Nanobody variants against a Pseudomonadota ferredoxin

Target ferredoxin: MIEVTFVTNDGKTVQAPENSNLLRVSLREQGGIPFKCGGGICGTCRCRIEEGQEHTDPVKKKEKNHLSEEDIEQGYRLACQTFLLGNVKVAWG

Starting nanobody: QLQLVESGGGLVQAGGSMRLSCAASRNIHYFEVGWHRQAPGKQRELVAKIYVETPDYADSVKGRFTISRDNTKNTVYLQMNSLKVEDTAVYYCAAYVYLLRKAYWGQGTQVTVSS

Predicted starting complex, target first:
Amino acid sequence: MIEVTFVTNDGKTVQAPENSNLLRVSLREQGGIPFKCGGGICGTCRCRIEEGQEHTDPVKKKEKNHLSEEDIEQGYRLACQTFLLGNVKVAWG
Amino acid sequence: QLQLVESGGGLVQAGGSMRLSCAASRNIHYFEVGWHRQAPGKQRELVAKIYVETPDYADSVKGRFTISRDNTKNTVYLQMNSLKVEDTAVYYCAAYVYLLRKAYWGQGTQVTVSS
Repeated sequence: MIEVTFVTNDGKTVQAPENSNLLRVSLREQGGIPFKCGGGICGTCRCRIEEGQEHTDPVKKKEKNHLSEEDIEQGYRLACQTFLLGNVKVAWG
Repeated sequence: QLQLVESGGGLVQAGGSMRLSCAASRNIHYFEVGWHRQAPGKQRELVAKIYVETPDYADSVKGRFTISRDNTKNTVYLQMNSLKVEDTAVYYCAAYVYLLRKAYWGQGTQVTVSS
């Protein structure tokens, strides 16, 4: 089990299995990450990985349609494209 | 392109102190930033690193060196106290972006500790 902290939702902290999708965890646990499509097409599930960036899978090509290299350097990912291998803290907005 | 510029190196007597600075051309808050050193004829080695607010140190410098970060200046510091001749090396600043799996390196600054 890994720990996911939703910083923007008053630090709400939940447990999830390893290799869980970040957006799906947020939906299941009422984490609060915004979304429209869930498929990486619209860019609405934009979030910032404030801790545990080393615990995520690599950034995907389709994410770069919505995120510049500088955005990714500042911690941004699309939650719907992000899989969690360990503890993370995430924010948005 | 992110640029890293080291400063603060030079000559110091054994037992002395020196502070190195690594100035970045843009925000490095979420980078893992570290200092590496390379003495003549030796492999480059990690000295200290800081990720977010968590520092980590090589055993050879624990208690003598302190890494810190000032995000308002996009700068990482290495405070080196109780310097020894074996600390003589070129010190390099490196910044790593986990989400991109990409590293950036500075040009290095010479630190020479005389007995």

The site comprised an acidic target helix (E69 to Q74), two strand segments (R48 to E51, Y76 and R77) and a loop (G52 to V59). All structures and binding outcomes here were computed, not measured. Residues are numbered sequentially along each chain, not by an antibody scheme, and every change was made in the binder.

Mutant 1. Y104→L replaced a CDR3 tyrosine that hydrogen-bonded to E73 on the target helix. Compared with the start, the first running best, it was predicted to destabilize the complex severely. No reliable pose emerged. Leucine is shorter and has no hydroxyl, so loss of that bond was a likely cause.

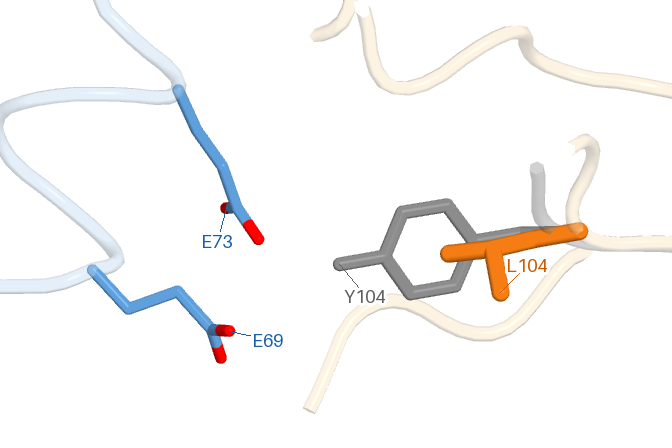
Y104→L laid onto the earlier pose, with the old side chain in gray, the new one in orange and target E69 and E73 in blue. Throughout, dashed lines are the polar contacts of just the one model drawn; the discussion ignores those that don't recur across predictions.

Mutant 2. F31→N in CDR1 was paired with L99→Y in CDR3. F31 had rested against target E73, and L99 had sat among target Q53, I72, G75 and R77. The pair was predicted to destabilize the complex greatly. The binder could not be placed with confidence, and this mutant alone could not apportion the blame.

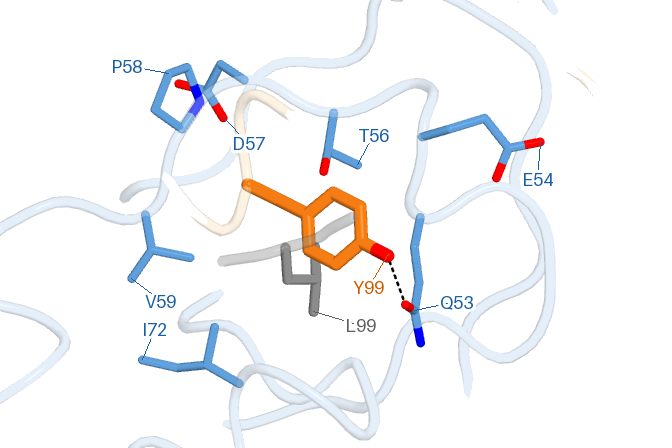
L99→Y with target Q53, I72 and the loop from T56 to V59.

Mutant 3. H29→R altered a CDR1 residue with no consistent target contact. A large destabilization was predicted. The pose became uncertain, and the contacts did not explain why.

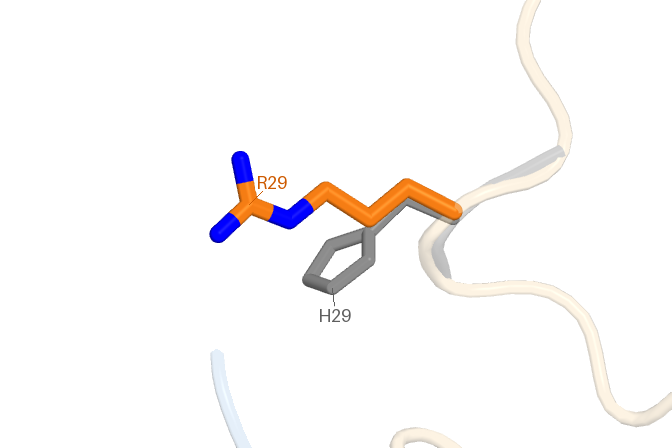
H29→R laid onto the earlier pose, with no target residue near enough to draw.

Mutant 4. L99→N put a small amide where leucine had touched target Q53, I72, G75 and R77. It was predicted to destabilize the complex strongly. There was no dependable pose, but asparagine probably could not replace leucine's nonpolar packing.

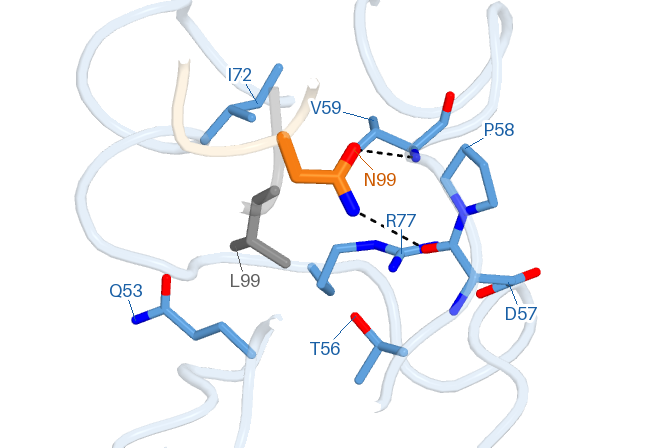
L99→N among target Q53, T56, V59, I72 and R77.

Mutant 5. L99→Y, this time alone, replaced the same leucine between the target's loop and helix. The complex was predicted to be far less stable. No pose was trustworthy, perhaps because the ring was too large for the space. This change was enough to produce a loss like that of mutant 2.

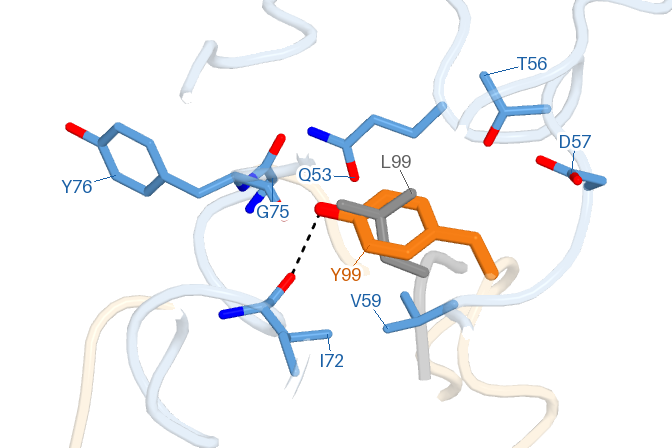
L99→Y beside target Q53, T56, I72 and G75.

Mutant 6. F31→N, also alone, removed the ring that lay against target E73. It was predicted to destabilize the complex sharply, so either half of mutant 2 was damaging by itself. The pose was unresolved. Phenylalanine may have covered the glutamate's methylene groups better than a small amide could.

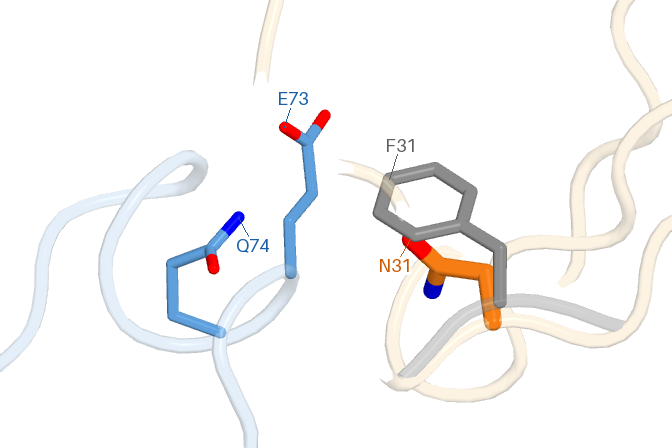
F31→N laid onto the earlier pose near target E73 and Q74.

Mutant 7. F31→P and Y104→H changed two partners of target E73, one that packed against it and one that hydrogen-bonded to it. Together they were predicted to destabilize the complex, though less drastically than the preceding mutants. Both contacts may have suffered, but without a reliable pose the milder loss went unexplained.

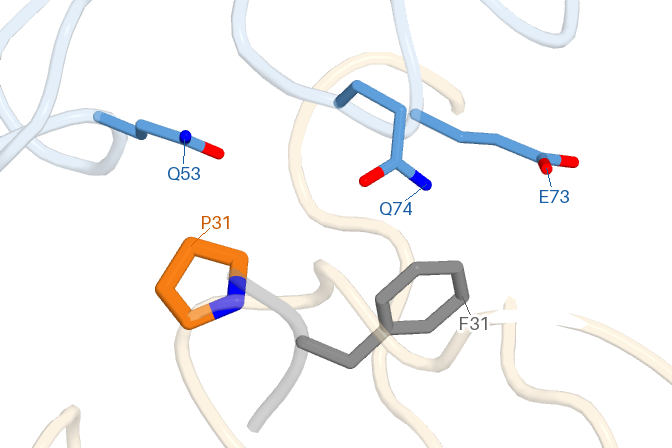
F31→P laid onto the earlier pose with target Q53, E73 and Q74.

Mutant 8. Y104→K exchanged the tyrosine bonded to target E73 for a flexible, positive side chain. The prediction was a severe destabilization. The binder found no convincing position, suggesting that opposite charge was no substitute for a hydroxyl held on a rigid ring.

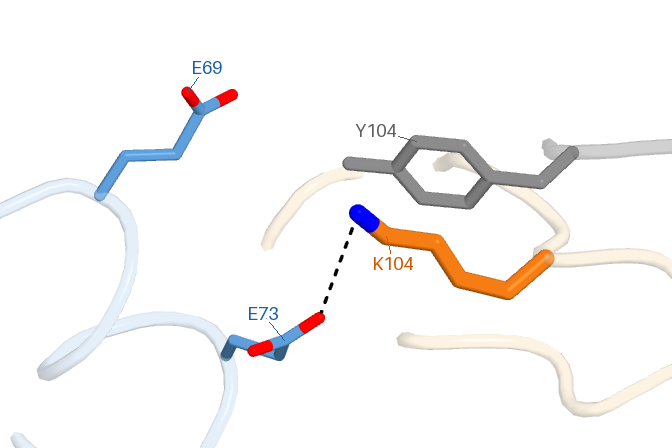
Y104→K with target E69 and E73.

Mutant 9. V52→H changed a CDR2 residue that only grazed target E50. It was predicted to stabilize the complex and was carried forward as the running best. Histidine lightly touched both E50 and E51 of the target. A polar ring may have suited this acidic strand better than valine, although such faint contacts were thin evidence.

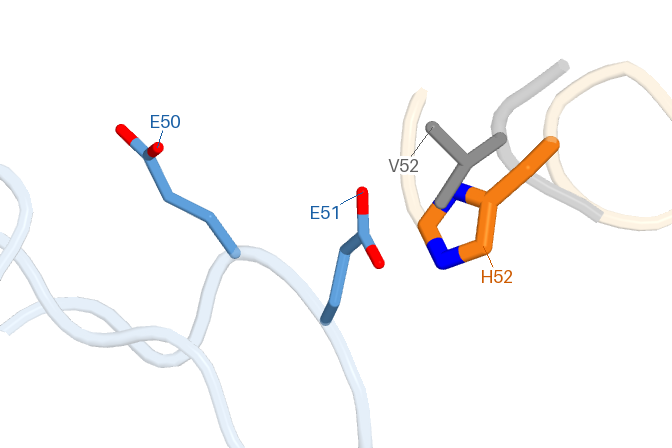
V52→H next to target E50 and E51.

Mutant 10. Y51→R and L99→Y were made on the new running best. Binder Y51, in CDR2, had packed against target E54 and hydrogen-bonded to it, while L99 still lay between loop and helix. The changes were predicted to destabilize the complex greatly. No clear pose remained. L99→Y could have accounted for this, leaving the arginine's effect unknown.

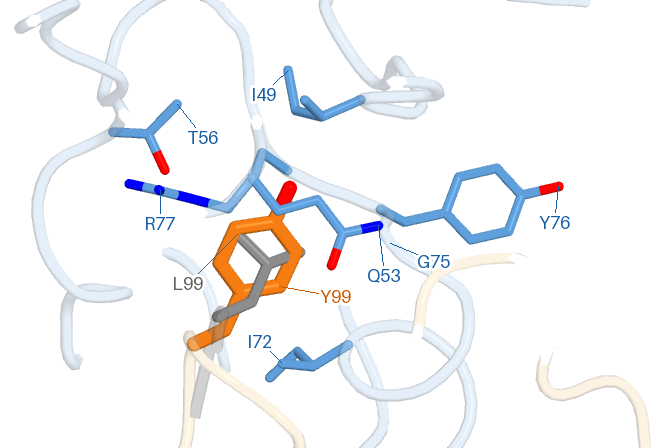
L99→Y among target I49, Q53, I72 and R77.

Mutant 11. L99→V shortened the side chain that met target Q53, I72, G75 and R77. It was predicted to destabilize the complex heavily. Valine kept Q53 and R77 and made a backbone-to-backbone hydrogen bond with target V59, but lost I72 and G75. Elsewhere, binder N27 gained a hydrogen bond to target Q74, and binder Y98 lost its packing against target Q53. Nonpolar character apparently was not enough without leucine's reach.

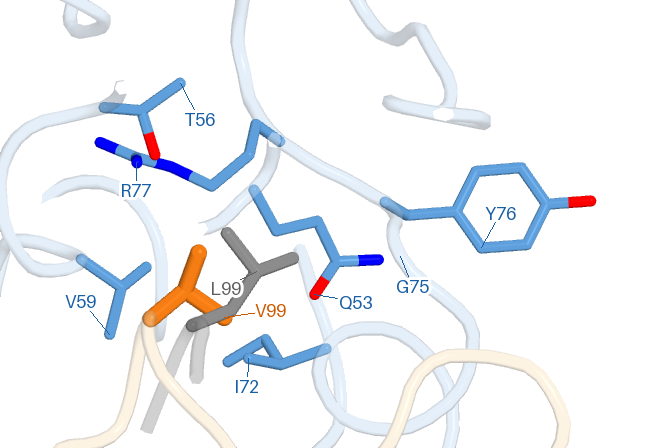
L99→V with target Q53, V59, I72, G75 and R77.

Mutant 12. L99→N replaced the same leucine, with the same four neighbors, now in the binder carrying H52. A much less stable complex was again predicted. This time a pose was available: asparagine hydrogen-bonded to target Q53 and T56, packed against Q53 and R77, and formed a backbone bond with V59. Like valine, it lost I72 and G75, and the added polar bonds seemingly could not compensate.

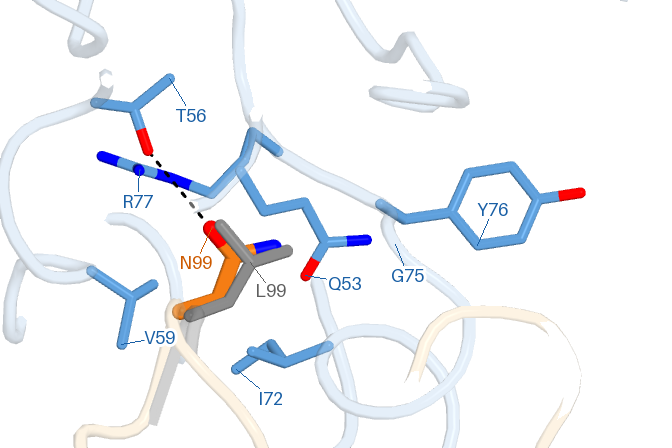
L99→N with target Q53, T56, V59, I72 and G75.

Mutant 13. N27→L and Y30→N both fell in CDR1. N27 had touched target Q74 and made a backbone hydrogen bond to it, and Y30 had spanned target R48, E50, Q53 and Q74. The pair was predicted to destabilize the complex severely. Placement was unreliable. Losing the broad tyrosine surface was a plausible cause, but neither change was tested alone.

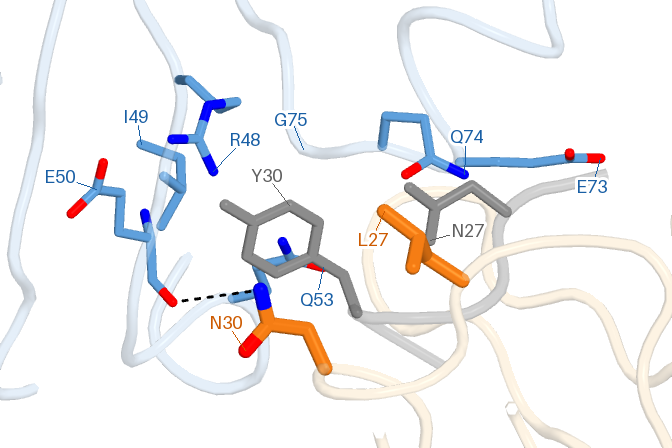
Y30→N and N27→L near target R48, E50, Q53 and Q74.

Mutant 14. L99→Y was made alone on the running best, where leucine contacted target Q53, I72, G75 and R77. Once more it was predicted to destabilize the complex strongly. The pose was undetermined, and binder H52 evidently did not offset the presumed crowding.

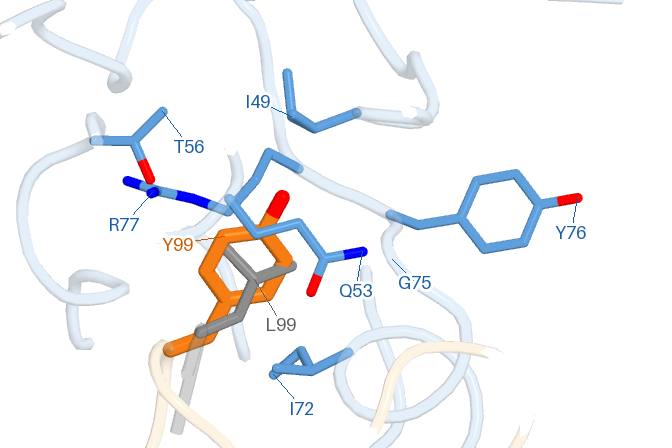
L99→Y surrounded by target Q53, I72, G75, Y76 and R77.

Mutant 15. H29→R and H52→F replaced two histidines, the first without a lasting contact and the second brushing target E50 and E51. Predicted stability was essentially unchanged, and the running best stayed. R29 made no steady contact, F52 grazed only E50, and binder N27 stopped packing against target Q74. The large penalty for H29→R in mutant 3 did not recur, for reasons the contacts did not reveal.

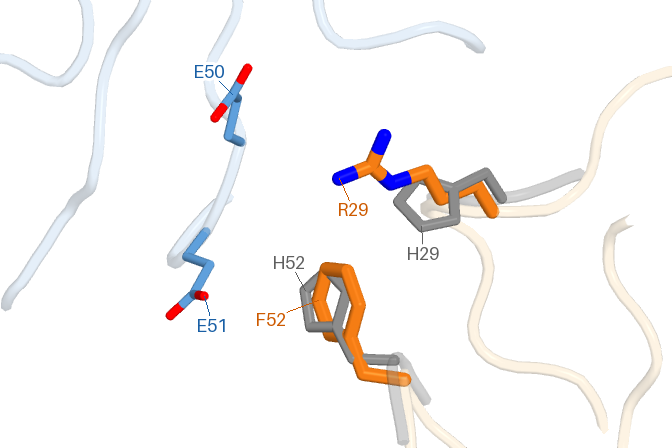
H52→F and H29→R, with target E50 and E51.

Mutant 16. Y30→N removed the ring lying across target R48, E50, Q53 and Q74, while L99→Y replaced the leucine beside target I72. The combination was predicted to destabilize the complex greatly. It gave no credible pose. Since L99→Y was so costly alone, little could be inferred about position 30.

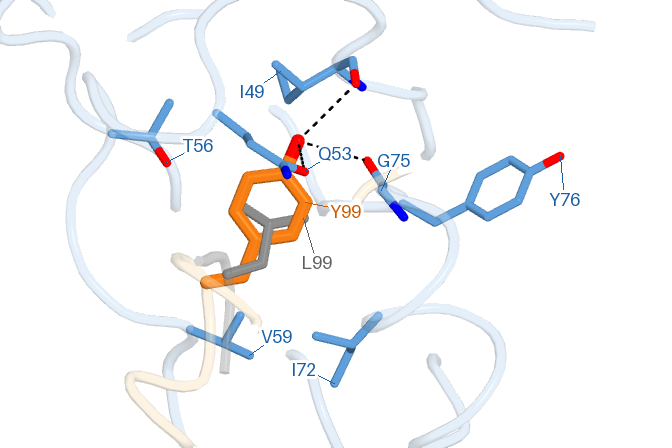
L99→Y near target I49, Q53, V59 and I72.

Mutant 17. T54→R changed a CDR2 residue with no regular target contact, and V97→N changed a CDR3 residue that leaned on target E73. They were predicted to stabilize the complex, and both joined H52 in the running best. R54 still lacked a steady contact, and N97 only skimmed target Q53, I72 and E73. Binder H52 now packed against target E51, while binder R101 lost its packing against target P58. Added positive charge near an acidic surface may have helped, as may a polar residue at 97, but the two were not separated.

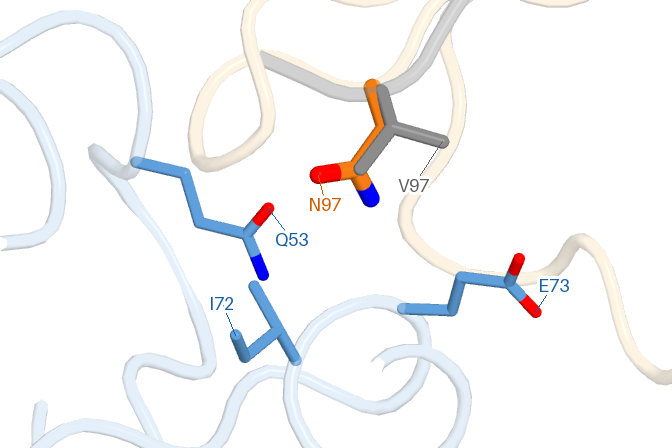
V97→N with target Q53, I72 and E73.

Mutant 18. N97→F and R101→Y put two rings into CDR3, where N97 had lightly touched target Q53, I72 and E73 and R101 had hydrogen-bonded to the backbone of target T56. A large destabilization was predicted. F97 packed against all three neighbors, but Y101 held no steady contact. Binder Y30 traded target R48 and E50 for Q53, G75 and a hydrogen bond to the I49 backbone, and binder N27 lost its packing against target Q74. Either the missing T56 bond or the rearranged CDR1 contacts could have outweighed the new packing.

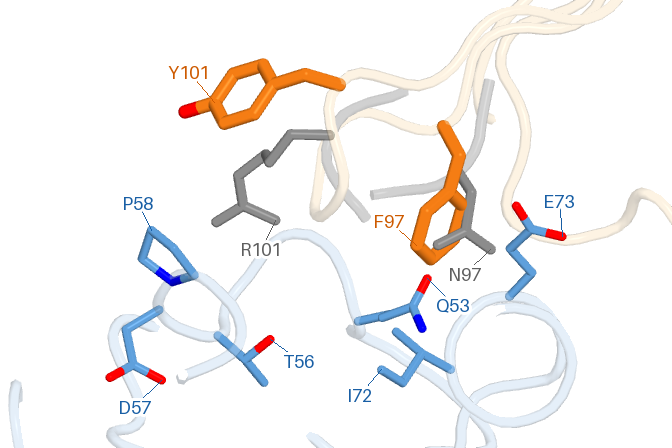
N97→F and R101→Y with target Q53, T56, P58, I72 and E73.

The best design overall was mutant 17, carrying V52→H, T54→R and V97→N. It was predicted to form a far more stable complex than the start, with moderate confidence in the modelled interface.

Final nanobody: QLQLVESGGGLVQAGGSMRLSCAASRNIHYFEVGWHRQAPGKQRELVAKIYHERPDYADSVKGRFTISRDNTKNTVYLQMNSLKVEDTAVYYCAAYNYLLRKAYWGQGTQVTVSS

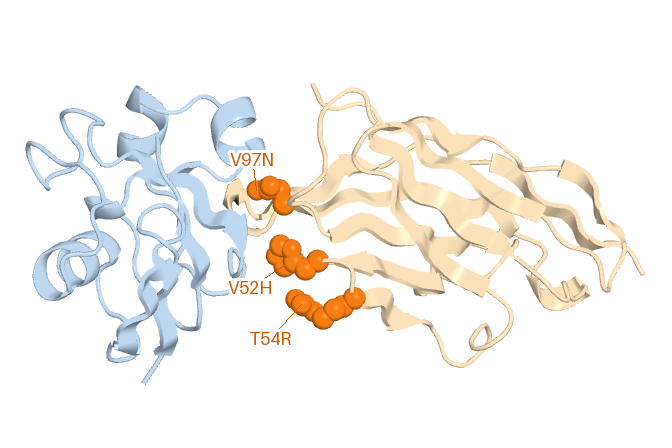
The whole final complex, with the target in pale blue, the binder in pale orange and side chains that differ from the start as orange spheres.

The predictions favored, most clearly, leucine at binder position 99, reaching target I72 and G75 as well as Q53 and R77. They also favored two aromatic partners for target E73: F31 for packing and Y104 for a hydrogen bond. Around these, the best binder kept salt bridges from R26 to target E73 and from K102 to target E69, hydrogen bonds from N27, Y51 and R101, and packing from Y30, Y98 and L100, though none of these positions was tested alone.

The predicted gains came at lightly engaged positions: histidine at 52 beside the acidic strand, and arginine at 54 together with asparagine at 97. The predictions argued against shorter, polar or bulky replacements for L99, against giving up F31 or Y104, even for a positive charge at 104, and against placing rings at 97 and 101 together.